Researcher: The target is an RNA polymerase sigma-70 region 4 domain-containing protein from Eubacteriales, and the starting design is a 63-residue minibinder.

Target: MKRSTIKKAMENLRAARTQVDSIERSIQNIHSGYAKDSVKASSPNFPYTEHTVVVEGYTEGEHQRALADLEIKREHWMHQVRIAERVLNRVEPEMQDILRRYYENGQTMEEIGEALGYTKGRISQKIKVFFSESKD

Starting design: SDAELFAELQRELAIEMEKIIPFLSKKYGVPEEELREMVRESMKLLAEQFGLDYAEFAAFLEQ

Here is the predicted structure of the unmutated complex.
């Protein structure tokens, strides 16, 4: 199967959305004061979580750098999501549905075929033809 | 072509990153040079995940 930049962006879509969600939770946890609750877990008697140690052990400057780094990473992953969305918005509606089910929602080709009234082989062919028509 | 579209979108990201560096520097009190290093490292990792030529990708960042 010939790989293309567009196929790669689509393959990464689910991972990119997961990363955005994870980063947003990390930023929210820092802002919500999660570290205050973790301070009560006694150090000598409790295995530390990475979140607890990171928040508690940082100076204010290290804390601000961590937030800035998270915002930079969020922007990168959001950009990858936006690339995939621009691709999807240019695709015919049936093909867009197939690509979203397969690359975004993680459905198998068999599940997609059952939902849309096609065989697994037909779904595989539609996806293969779509990316075979892409040129560098 | 798809390759040209992707290259254009990556250039757009580089432009947006250059805009946000001064904003984040002011917001969090982090020197801009330090933020540029964070951006460079992040974009290098993402380029590797996409199988892109990092030298070509870095050229977009320097525009």
């Amino acid at each position: 199967m010939k790989r293309s930049t567009i196929k790669k962006a689509m393959e990464n879509l689910r991972a990119a959305r997961t990363q955005v969600d994870s980063i947003e939770r990390s930023i929210q946890n820092i802002h919500s004061g999660y570290a205050k609750d973790s301070v009560k877990a006694s150090s000598p008697n409790f295995p530390y979580t990475e979140h607890t140690v990171v928040v508690e052990g940082y100076t204010e400057g290290e804390h601000q750098r961590a937030l800035a780094d998270l915002e930079i990473k969020r922007e990168h992953w959001m950009h990858q999501v936006r690339i995939a969305e621009r691709v999807l918005n240019r695709v015919e509606p049936e093909m867009q549905d197939i690509l979203r089910r397969y690359y975004e929602n993680g459905q198998t080709m068999e599940e997609i075929g059952e939902a849309l009234g096609y065989t697994k082989g037909r779904i595989s062919q539609k996806i293969k033809v779509f990316f075979s028509e892409s040129k560098d | 072509s798809d390759a040209e579209l992707f290259a254009e979108l990556q250039r757009e990201l580089a432009i947006e990153m250059e805009k946000i560096i001064p904003f984040l520097s002011k917001k969090y009190g982090v020197p801009e040079e330090e933020l540029r290093e964070m951006v460079r490292e992040s974009m290098k990792l993402l380029a590797e995940q996409f199988g892109l030529d990092y030298a070509e990708f870095a050229a977009f960042l320097e525009q």

How does it sit?

Modeller: Its first two helices lie against a mostly helical surface. Binder Phe6, Leu9 and Phe50 cover the area around target Thr5, Ala9 and Ile83. Further along, nonpolar side chains meet target His79, His76 and Ile72, while salt bridges reach target Arg86, Glu71 and Arg65. All structures and binding effects here are computed predictions, not experimental results.

Researcher: I'll call the best design so far the template. The first variant has S1E and M38Y. Binder Ser1 grazes target Lys135 and Asp136, and Met38 rests on target Arg65, Asp69 and Ile72. What happens?

Modeller: Predicted affinity is about the same, so the template stays. Glu1 brushes target Lys2, and Tyr38 covers target Asp69 and Ile72 but leaves Arg65. The ring seems to offer little beyond methionine.

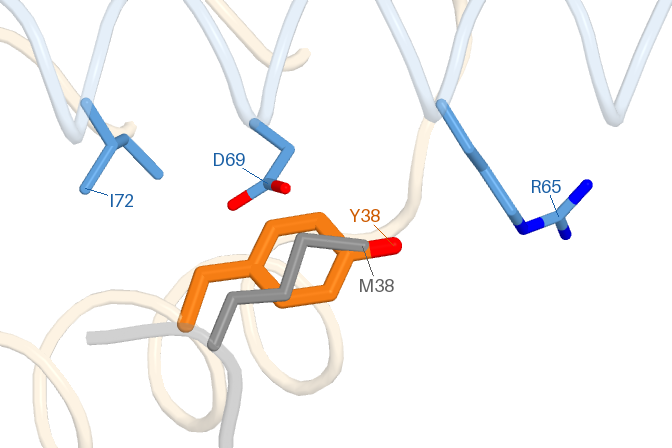
M38Y beside target Arg65, Asp69 and Ile72, with the old side chain gray, the new one orange and target residues blue. Dashes in these pictures mark polar contacts in a single prediction; a bond that most other predictions lack is treated as absent in the text.

Researcher: What about L5V with K27H? Leu5 lies against target Arg90, and Lys27 forms a salt bridge with target Glu71.

Modeller: The pair is predicted to impair binding. Val5 meets target Thr5 instead, and His27 has no lasting partner. Shorter and mostly neutral, histidine probably cannot replace lysine's charge pairing, though either swap could be responsible.

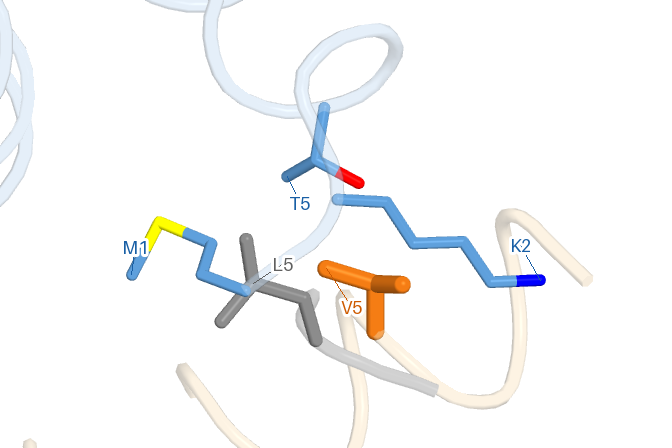
L5V with target Met1, Lys2 and Thr5, the old binder overlaid on the new pose.

Researcher: And Y28G with V39L? Tyr28 spans target Gln64, Leu67, Ala68 and Glu71, hydrogen-bonding to the last, while Val39 touches target Ile72.

Modeller: Predicted affinity falls sharply. The binder cannot be placed reliably, so its new contacts are unknown. Glycine removes a broad packing surface and tends to destabilize helices, a plausible cause, but the larger Leu39 may contribute.

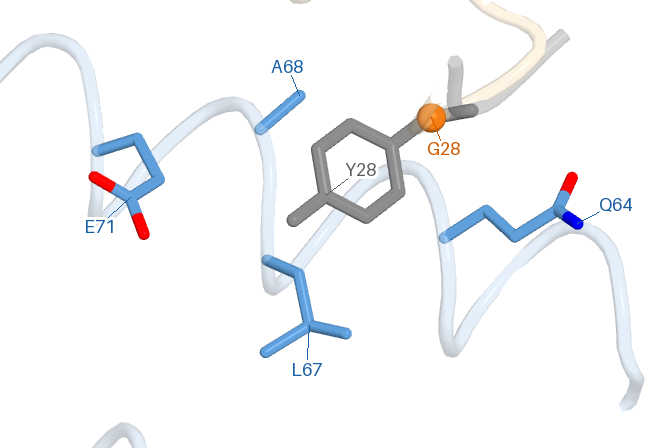
Y28G with target Gln64, Leu67, Ala68 and Glu71.

Researcher: Next come M38R and Q49T. Met38 sits on target Arg65, Asp69 and Ile72, and Gln49 has a backbone hydrogen bond with target Lys8.

Modeller: That brings a large predicted gain, and both swaps enter the template. Arg38 forms a salt bridge with target Asp69 while still touching Ile72, and Thr49 rests against target Lys8. Binder Leu35 and Leu45 also join the interface. Arginine likely suits an acid beside a nonpolar patch, having a charged tip on a long stem, but the swaps' contributions cannot be separated.

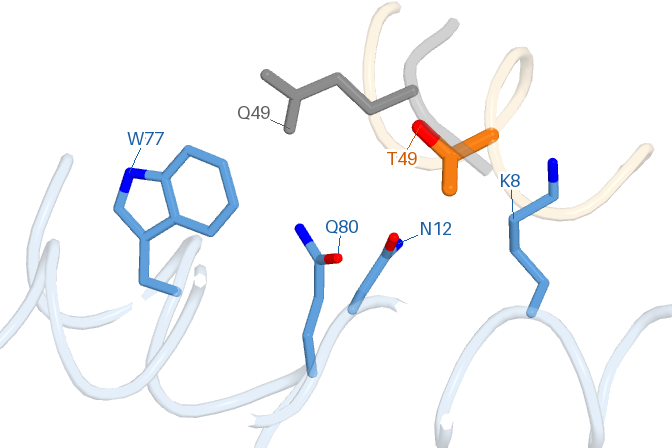
Q49T with target Lys8, Asn12, Trp77 and Gln80.

Researcher: What does L13Y do alone? Leu13 contacts target His79.

Modeller: Predicted affinity rises, and Tyr13 is carried forward. It lies on the same histidine, perhaps fitting it better with a broad, flat ring. Elsewhere, binder Asp2 gains a salt bridge with target Arg3, and Glu16 no longer sits close to the like charge of target Glu75.

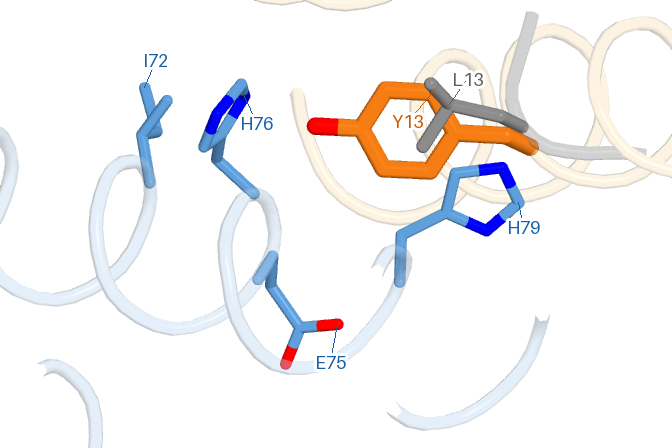
L13Y with target Ile72, Glu75, His76 and His79.

Researcher: Take E16R with L46I. Glu16 has no stable contact, while Leu46 touches target His76, His79 and Gln80.

Modeller: There is little predicted change, and neither is kept. Arg16 pairs with target Glu75 but also lies against the positive Arg82, so attraction and repulsion may cancel. Ile46 holds the target histidines and loses Gln80.

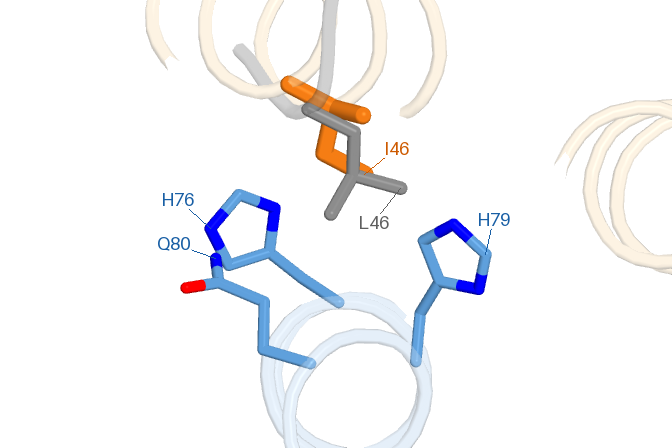
L46I with target His76, His79 and Gln80.

Researcher: How about L24E and F50L? Leu24 lies on target Glu71 and Ile72, and Phe50 sits among target Thr5, Lys8, Ala9, Gln80 and Ile83.

Modeller: Predicted affinity is lower. Glu24 gives up leucine's packing and puts a negative charge near target Glu71. Leu50 touches target Ala9 and makes a backbone hydrogen bond with Thr5, but covers less than the ring did. Either change could account for it.

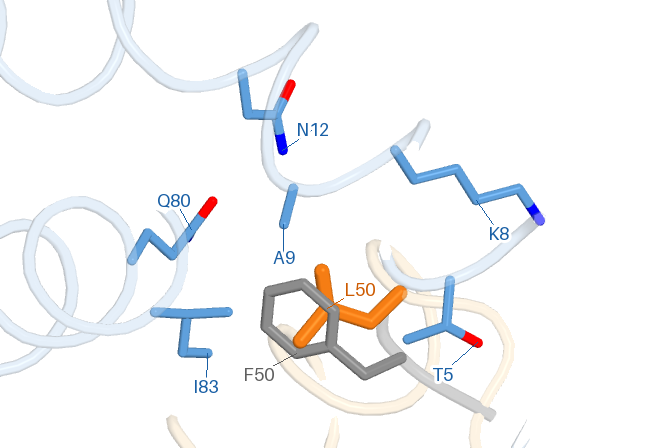
F50L with target Thr5, Lys8, Ala9, Asn12, Gln80 and Ile83.

Researcher: And L46I by itself, replacing the leucine on target His76, His79 and Gln80?

Modeller: Predicted affinity holds roughly level, and Leu46 stays. Isoleucine again reaches the target histidines without Gln80, which suggests this site tolerates a differently branched side chain of equal size.

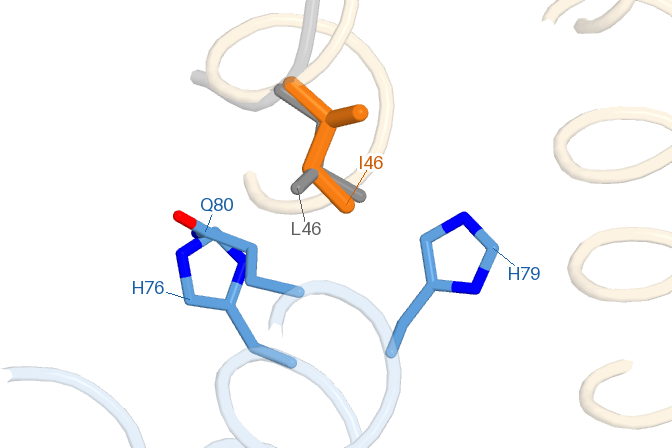
L46I alone, with target His76, His79 and Gln80.

Researcher: What follows from Y13S, where the tyrosine rests on target His79?

Modeller: A large predicted loss. Ser13 still touches that histidine and even hydrogen-bonds to it, but binder Arg38 leaves target Ile72, Leu45 leaves target His76, and Asp2 loses its bridge to target Arg3. With serine, leucine and tyrosine compared, bulk here appears to help seat the wider interface in a way a small polar group cannot.

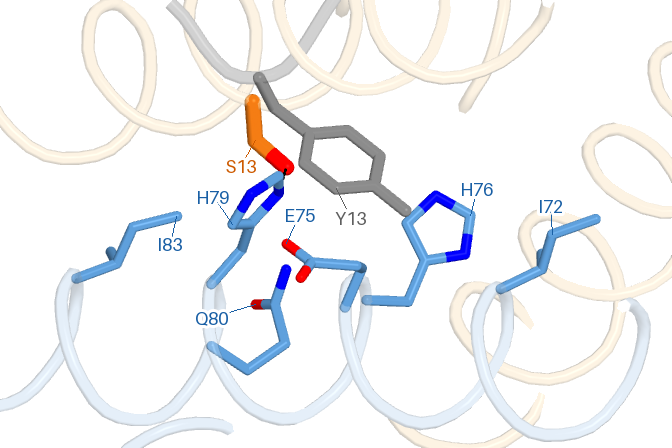
Y13S with target Ile72, Glu75, His76, His79, Gln80 and Ile83.

Researcher: Consider A3S with L24F. Ala3 has a backbone hydrogen bond with target Asp136, and Leu24 contacts target Glu71 and Ile72.

Modeller: Predicted binding is much the same, leaving the template as it is. Ser3 only skims target Asp136, and Phe24 keeps target Glu71 without Ile72. Binder Lys27 loses its salt bridge while Leu9 gains a backbone hydrogen bond with target His79, so the changes may offset each other.

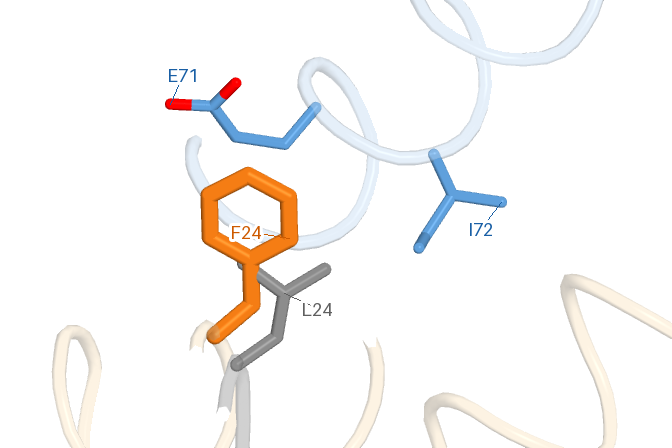
L24F with target Glu71 and Ile72.

Researcher: What of D2E with F50L? Asp2 pairs with target Arg3, touches Ile6 and Lys135, and lies near the target's negative Asp136. Phe50 occupies its site between target Thr5, Lys8, Ala9, Gln80 and Ile83.

Modeller: This variant is predicted to impair binding. Glu2 retains only target Ile6, and Leu50 only target Thr5. Both variants containing Leu50 fare worse, which suggests the ring matters, although neither isolates it and the lost salt bridge could also count here.

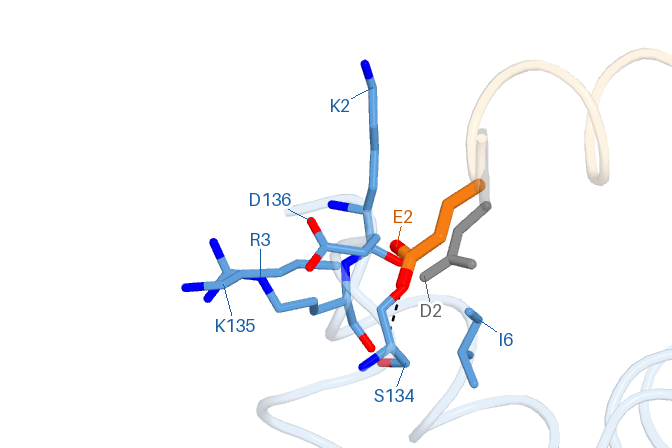
D2E with target Lys2, Arg3, Ile6, Ser134, Lys135 and Asp136.

Researcher: Then E16R with E18K? Neither glutamate has a persistent contact with the target.

Modeller: Predicted affinity is higher, and both join the template. Arg16 lies against target Arg82 despite their like charges, Lys18 finds no regular partner, and binder Glu34 gains packing against target Arg65. These contacts don't readily explain the gain. The shift in overall charge might matter, but Arg16 brought no benefit alongside L46I, so it cannot take the credit alone.

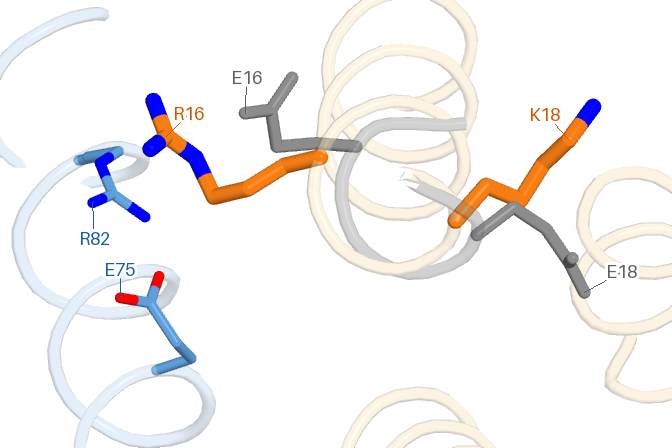
E16R and E18K with target Glu75 and Arg82.

Researcher: How do E8P and R16D fare? Glu8 just brushes target Arg86, and Arg16 leans on target Arg82.

Modeller: Predicted affinity falls. Pro8 makes no lasting contact, Asp16 sits near the negative target Glu75, and binder Ser42 loses a hydrogen bond to target His76. Charge repulsion is one possible cause. Another is proline distorting the first helix, since it lacks the backbone hydrogen needed for helical bonding.

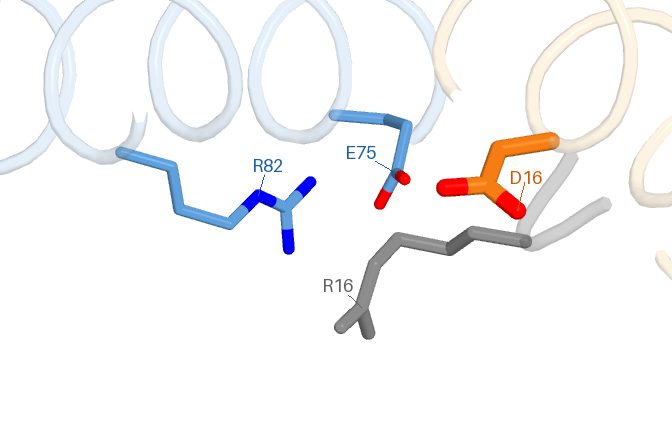
R16D with target Glu75 and Arg82.

Researcher: And E34V with F50Y? Glu34 forms a salt bridge with target Arg65, and Phe50 still meets target Thr5, Lys8, Ala9, Gln80 and Ile83.

Modeller: Predicted affinity hardly moves, so neither is adopted. Val34 scarcely reaches target Arg65. Tyr50 preserves the ring's packing and adds hydrogen bonds to target Asn12 and Gln80. The swaps might cancel, or each might matter little.

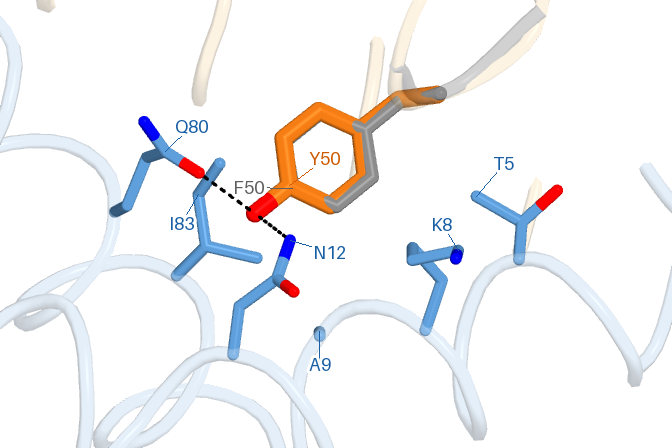
F50Y with target Thr5, Lys8, Ala9, Asn12, Gln80 and Ile83.

Researcher: What does F50Y do alone, starting from those same phenylalanine contacts?

Modeller: It is about neutral for predicted binding, and Phe50 stays. The hydrogen bonds to target Asn12 and Gln80 appear again, perhaps only repaying the cost of taking the hydroxyl out of water. That also suggests E34V costs little.

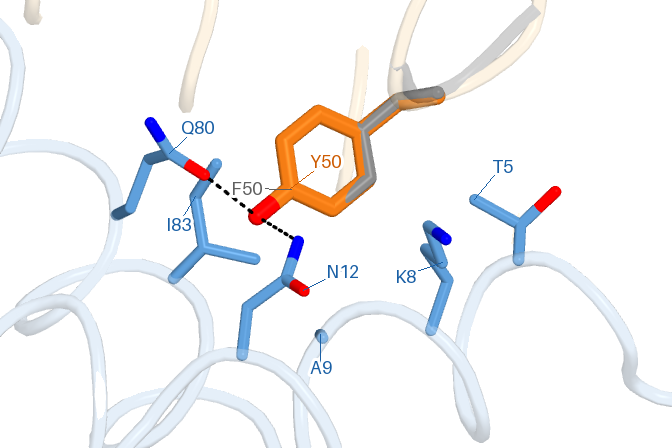
F50Y alone, with target Thr5, Lys8, Ala9, Asn12, Gln80 and Ile83.

Researcher: Take I20R with L45V. Ile20 touches target Glu75, and Leu45 touches target His76.

Modeller: Predicted affinity is essentially unchanged, and the template stands. Arg20 bridges to target Glu71 and Glu75 but approaches the positive Arg74, while Val45 keeps target His76. The nearby like charge and competition from water may offset the new salt bridges.

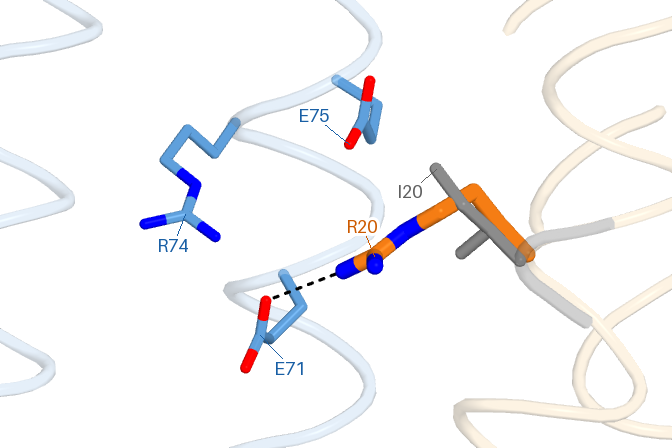
I20R with target Glu71, Arg74 and Glu75.

Researcher: What about Y13F and L46F? Tyr13 lies on target His79, and Leu46 on target His76, His79 and Gln80.

Modeller: They give a predicted loss. Phe13 touches target His76 and His79, while Phe46 keeps target His79 and trades His76 and Gln80 for Ile83. A ring at binder position 46 may fit poorly, or the hydroxyl at 13 may matter; the pair leaves that open.

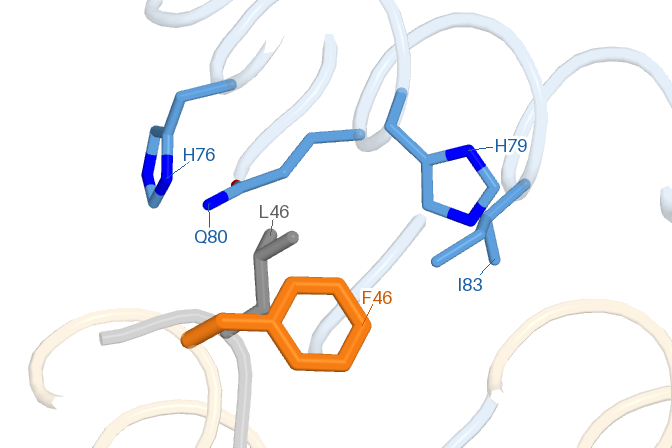
L46F with target His76, His79, Gln80 and Ile83.

Researcher: Which design comes out best overall?

Modeller: The template carrying L13Y, E16R, E18K, M38R and Q49T. Its predicted affinity is far higher than the starting design's, and its interface is modelled with confidence.

Final design: SDAELFAELQREYAIRMKKIIPFLSKKYGVPEEELRERVRESMKLLAETFGLDYAEFAAFLEQ

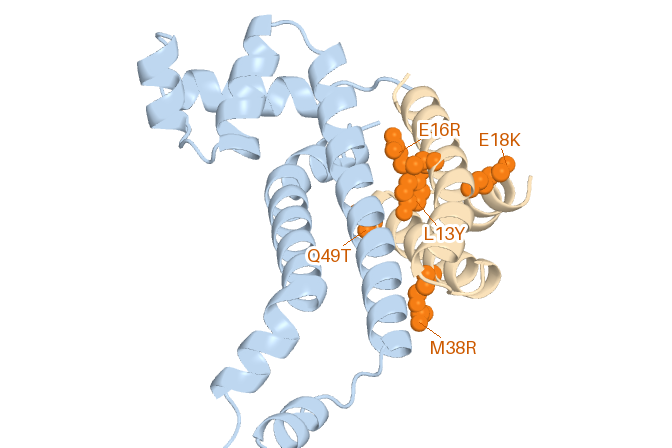
The whole final complex, with the target pale blue, the binder pale orange and side chains that differ from the start as orange spheres.

Researcher: So what does this target want from a binder?

Modeller: The predictions favor broad packing along its helices. The clearest case is tyrosine at binder position 13, against target His79. Paired swaps also point to Tyr28 across target Gln64, Leu67, Ala68 and Glu71, and to phenylalanine or tyrosine at 50, between target Thr5 and Ile83. Leucine or isoleucine suits binder position 46, and a nonpolar residue suits 24.

Among the charges, they favor binder Arg38 beside target Asp69 and Ile72, introduced together with Thr49, and the binder pair Arg16 and Lys18. Keeping Asp2 near target Arg3 and Lys27 near target Glu71 looks sensible, though the evidence is less direct.

They argue against serine at binder position 13 and, more tentatively, against glycine at 28, leucine at 50, phenylalanine at 46, proline within the first helix, and acids facing target Glu71 or Glu75. Extra hydrogen bonds or salt bridges often bring no predicted gain, so preserving the packing comes first.